# Mutating a minibinder against a Chlorobaculum protein

The target is a Fibrobacter succinogenes major paralogous domain-containing protein from Chlorobaculum.

Target sequence: MKRYKPTYRLRLLLAVVLLLASGCAKPDQSVRSIAIGKQIWMAENLAIDRYSNGDPICHARSVEEWNDAISRHEGAWCDYGNQPANGRLYNWFAVADPRGLAPEGWHVPTDAEWRELEAVTGGRGFETAFTGSRNCLGIFFGKGSSAFFWTATPSGEFDAWNREISEGSGKLQRVRVAKGLGLSVRCVKNREK

Starting binder: MLTFKEIFARLGFPPDMLKELKKKSESLEEMAEFFKEMLEKEKFPYVRKLLKKIIKDIEEEIE

All structures and binding effects here are computed predictions, not lab measurements.

## Round 1: P14A and Y46I

Binder P14 rests on target F141, while Y46 contacts target I70, S71, F93 and F158 and hydrogen-bonds to the F158 backbone. Predicted affinity decreases sharply, so the starting binder remains the reference. No reliable pose emerges, possibly because isoleucine lacks tyrosine's reach and hydroxyl, or because alanine loosens the loop.

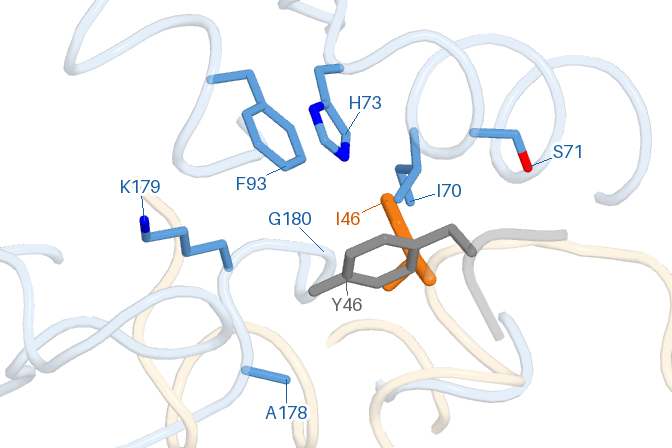
Y46I overlaid on the earlier pose near target I70, S71 and F93, with old side chains gray, new ones orange and target residues blue. These views use one predicted model apiece and draw its polar contacts as dashes; the description keeps to bonds found in a majority of the models.

## Round 2: F4R, S25N and A32V

None of these binder positions touches the target consistently. The combination is expected to enhance affinity and becomes the reference. The new residues also stay off the interface, but binder Y46 gains a hydrogen bond to the target G180 backbone and stops packing on F158. Any benefit is probably indirect.

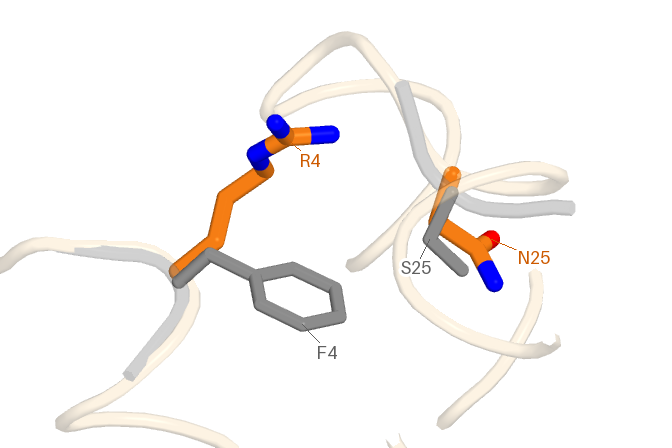
F4R and S25N, with no target residue close enough to draw.

## Round 3: L11E and F13Y

Binder L11 packs against target C136 and shares a backbone hydrogen bond with it, while F13 lies against target L137. Predicted affinity drops steeply, and the pair is discarded. The pose is uncertain, but a charge and a hydroxyl may both suit this hydrophobic patch poorly.

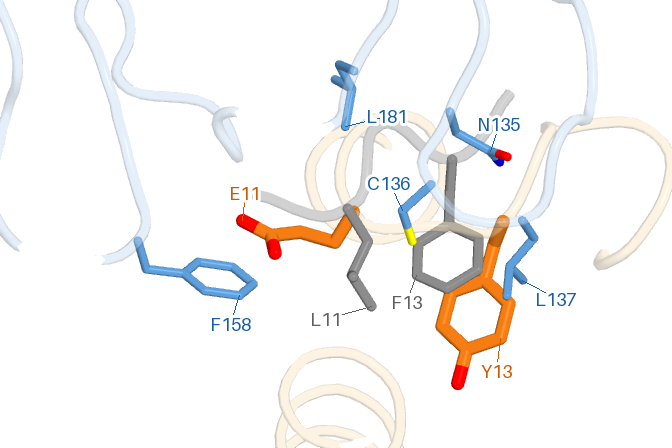
L11E and F13Y beside target C136 and L137.

## Round 4: R10I, F13Q and P45G

Binder R10 forms a salt bridge with target D159 and a backbone hydrogen bond with A178, though it sits near the like-charged R176. Binder F13 touches target L137, and P45 grazes S71. These mutations are expected to reduce affinity greatly and are dropped. With no dependable pose, the missing salt bridge is just one suspect, alongside lost aromatic packing and a floppier helix start.

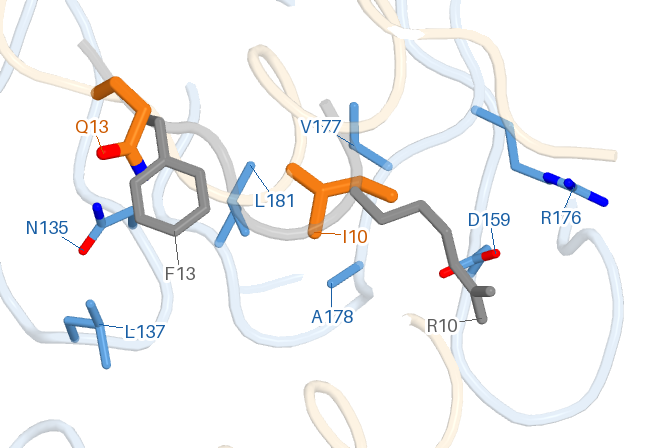
R10I and F13Q near target L137, D159 and R176.

## Round 5: M17T and F44D

Binder M17 has no lasting target contact, while F44 leans on target E64 and N67. The reference stays, as predicted affinity decreases heavily. The model cannot place this variant reliably. Aspartate plausibly hurts by replacing a broad ring with a negative charge beside target E64.

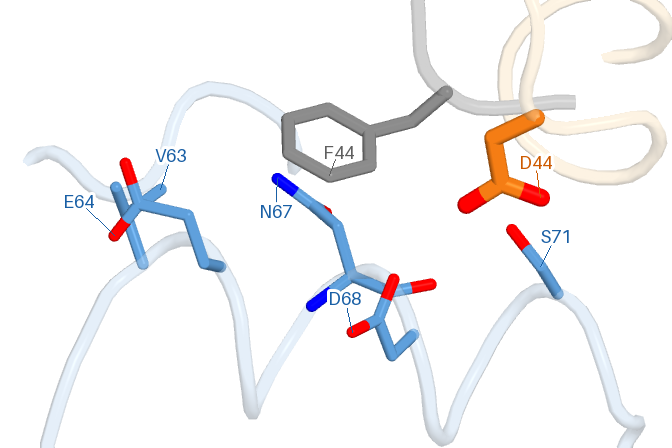
F44D overlaid on the earlier pose near target E64, N67 and D68.

## Round 6: L11I, F44W and Y46M

Binder L11 meets target C136, and F44 meets E64 and N67. Binder Y46 packs against and hydrogen-bonds with target S71 and G180, also touching I70. Predicted affinity falls a long way, and nothing is kept. No convincing pose results. All three replacements are hydrophobic, which suggests that shape or the tyrosine hydroxyl matters too.

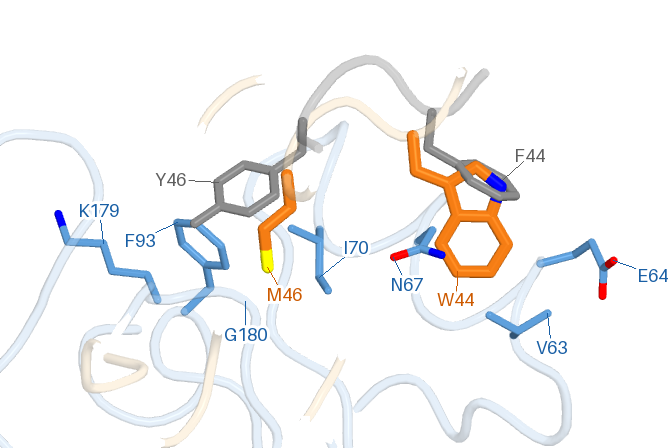
Y46M and F44W overlaid on the earlier pose near target E64, N67, I70 and G180.

## Round 7: Y46F, K49R and L50M

Binder Y46 contacts target I70, S71 and G180, K49 lies on target F158, and L50 touches F158 and A178. The set is expected to reduce affinity, leaving the reference unchanged.

Binder F46 packs against target I70, H73, F93 and F158 without tyrosine's hydrogen bonds. R49 adds a salt bridge to target E157, M50 keeps leucine's partners, and binder F44 loses target E64. The new ion pair apparently cannot offset the other changes.

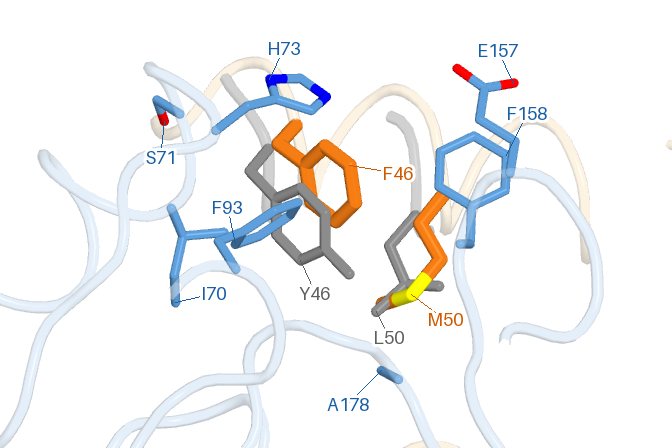
Y46F and L50M among target I70, H73, F93, F158 and A178.

## Round 8: L11M and L51I

Binder L11 has packing and a backbone hydrogen bond with target C136, whereas L51 has no steady partner on the target. Predicted affinity increases, making this the reference. M11 now contacts target L137 instead, and I51 stays off the interface. Flexible methionine may fit this patch better, though either mutation could be responsible.

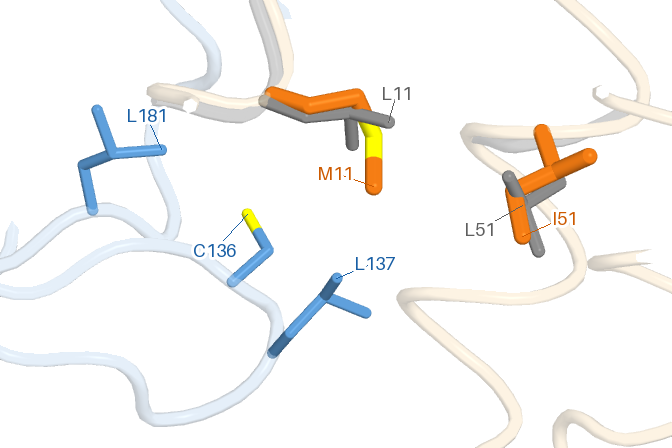
L11M and L51I with target C136, L137 and L181.

## Round 9: A9G, P45V and L50R

Binder A9 brushes target V175, R176 and V177, P45 skims S71, and L50 packs against F158 and A178. A large decrease in predicted affinity rules the set out. No pose is trustworthy, but arginine may put charge into a nonpolar contact, and glycine may weaken the first helix.

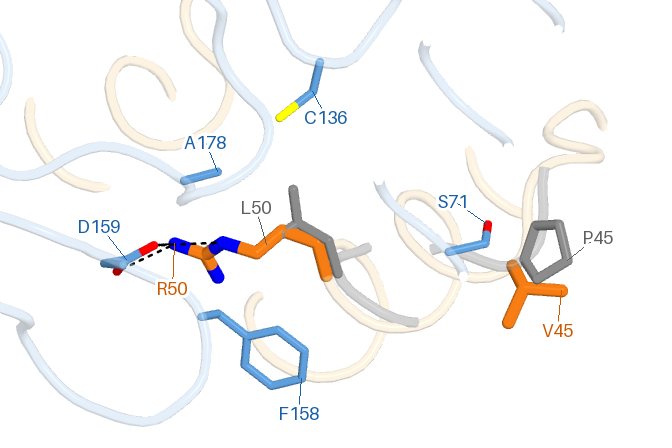
L50R and P45V near target S71, F158 and A178.

## Round 10: A9I, G12F and F44Q

Binder A9 lightly touches target V175 through V177, G12 hydrogen-bonds through its backbone to target N135, and F44 covers V63, E64 and N67. The trio is expected to reduce affinity severely and is set aside. The pose is unresolved. Bulk at positions 9 and 12 could crowd the backbone, while glutamine gives up aromatic packing.

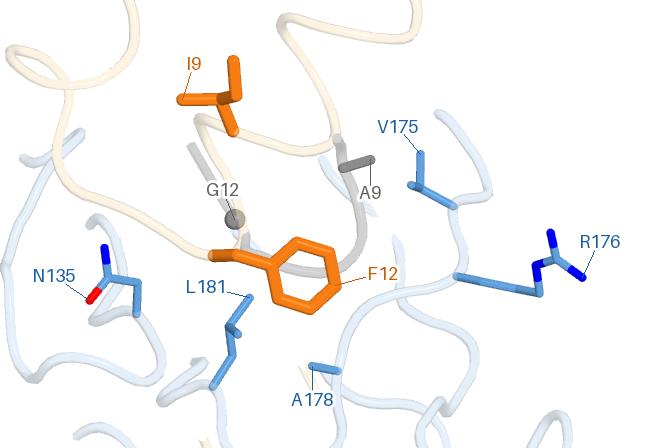
G12F and A9I near target N135, V175 and R176.

## Round 11: Y46L and K49L

Binder Y46 touches target I70, S71, F158 and G180, with a hydrogen bond to the F158 backbone. K49 also lies against target F158. Predicted affinity decreases markedly, so the reference holds. Neither leucine keeps a stable target contact, although binder M11 picks up target C136. Leucine may simply be too short here.

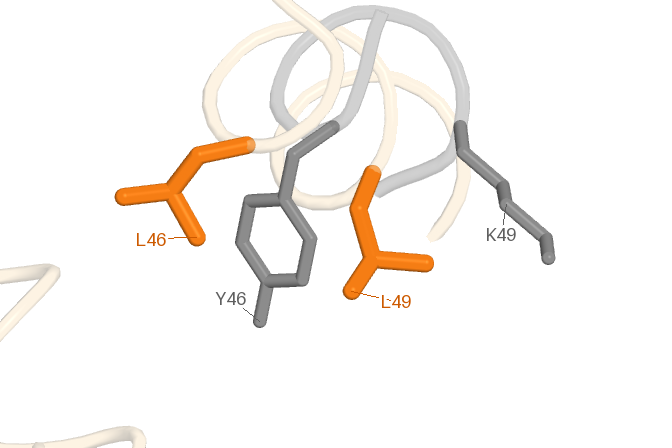
Y46L and K49L, with the old binder overlaid on the new pose and no target residue close enough to draw.

## Round 12: G12K and P14W

Binder G12 makes its backbone hydrogen bond to target N135, and P14 sits on target F141. This pair is rejected after a steep fall in predicted affinity.

The binder shifts, with K12 forming a salt bridge to target E164 and W14 contacting N135, C136 and L181. Meanwhile, binder R10 loses its hydrogen bond to target A178, and P15 leaves F141. The larger residues likely cannot fit the original arrangement.

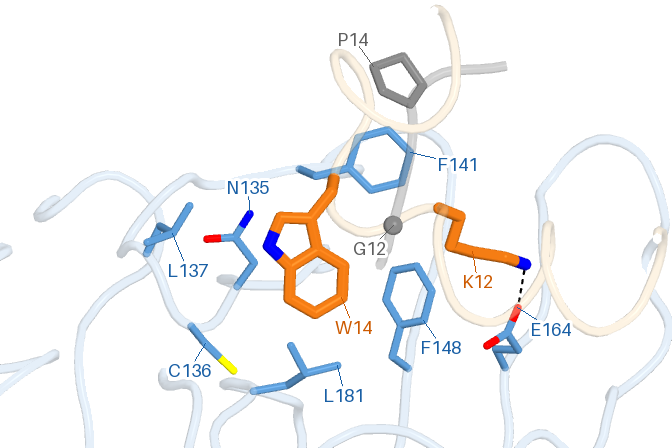
G12K and P14W near target N135, F141 and E164, with the old binder overlaid on the new pose.

## Round 13: E63Q

E63, the binder's last residue, makes no sustained target contact. This mutation is expected to enhance affinity and joins the reference. Q63 makes none either, so contacts do not explain the gain.

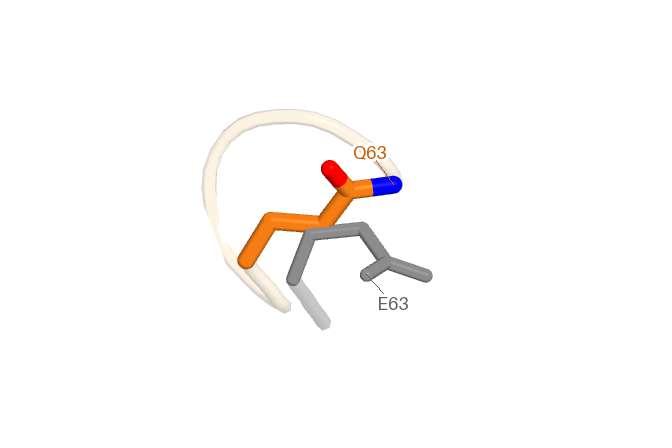
E63Q, with no target residue within drawing range.

## Round 14: F8L and M38K

Binder F8 has no regular target contact, and M38 packs against target L137. Predicted affinity decreases substantially, and the pair is not adopted. L8 stays off the interface, K38 only grazes target L137, and binder Y46 loses target C136 and G180, including the hydrogen bond. Altered packing within the binder might be displacing the tyrosine.

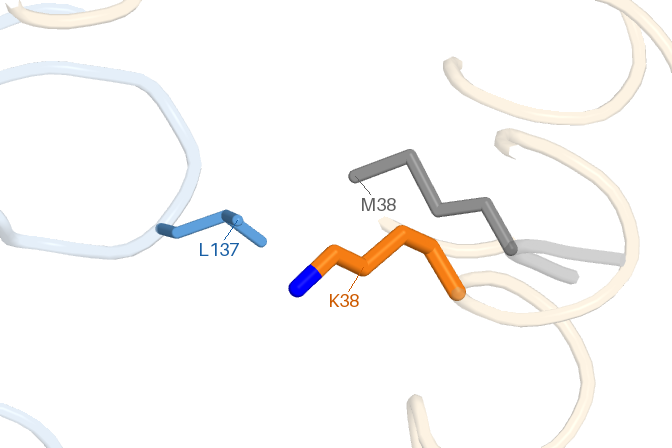
M38K beside target L137.

## Round 15: M31I and M38K

Binder M31 lacks a persistent target contact, while M38 rests on target L137. Predicted affinity increases, and both enter the reference. I31 remains off the interface and K38 again just brushes target L137, so contacts offer no clear reason. The contrast with round 14 points to F8L as the problem there, unless M31I compensates for the lysine.

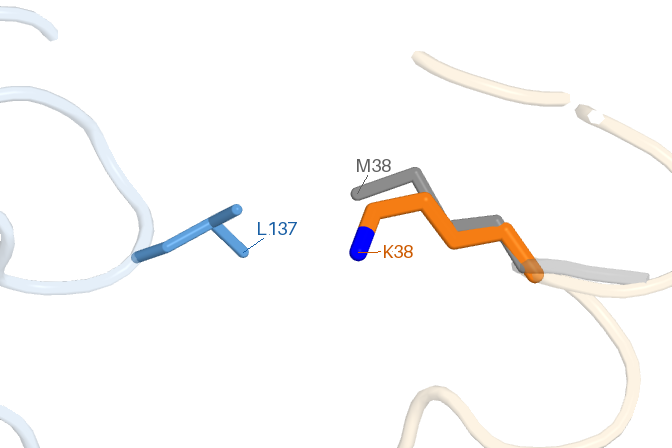
M38K next to target L137.

## Round 16: L18Q and K49M

Binder L18 has no consistent target partner, and K49 packs against target F158. The pair is expected to reduce affinity strongly and is left out. M49 still touches target F158 and Q18 stays off the interface. Binder M11 and F13 gain target C136 and L137 respectively, but P14, F44 and Y46 lose target I139, V63 and F93. Glutamine may disturb the binder's core, or lysine's charge may matter near target E157.

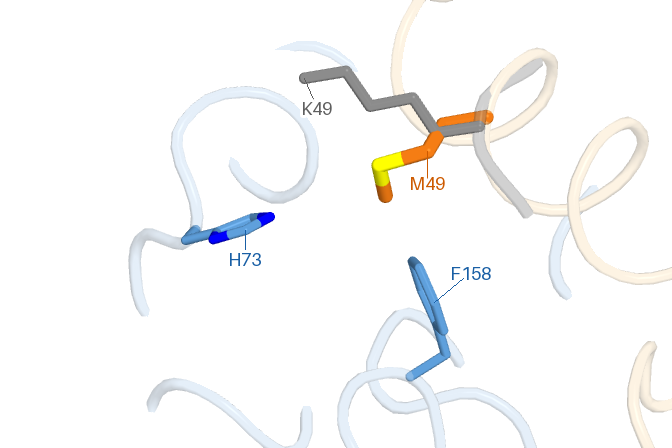
K49M near target H73 and F158.

## The final design and what the target favors

The best design is the round 15 reference, carrying F4R, L11M, S25N, M31I, A32V, M38K, L51I and E63Q. Its modelled interface is confident, and its predicted affinity is far above the starting binder's.

Final binder: MLTRKEIFARMGFPPDMLKELKKKNESLEEIVEFFKEKLEKEKFPYVRKLIKKIIKDIEEEIQ

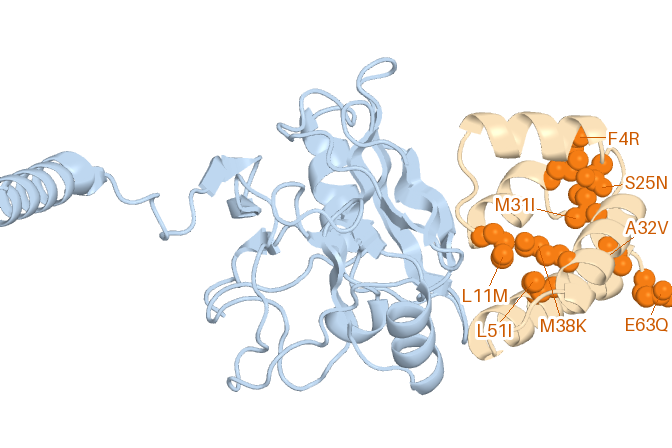
The final complex, with the target pale blue, the binder pale orange and mutated side chains as orange spheres.

The predictions favor keeping the main contacts and varying their surroundings, though only E63Q is tested alone. Binder position 46 appears to need tyrosine, which packs against target I70, F93, C136, F158 and G180 and hydrogen-bonds to the G180 backbone. Phenylalanine suits position 44, over target V63, E64 and N67. Binder K49, L50 and K53 supply aliphatic surface for target F158, and V47 does so for L137.

In the binder's first helix and the stretch after it, the models favor R10 opposite target D159, methionine at 11, glycine at 12 beside target N135, and prolines at 14 and 15 against target F141. They argue against bulk at 12 and 14, acidic residues at 11 or 44, and arginine at 50. A new salt bridge is not enough when established contacts are lost.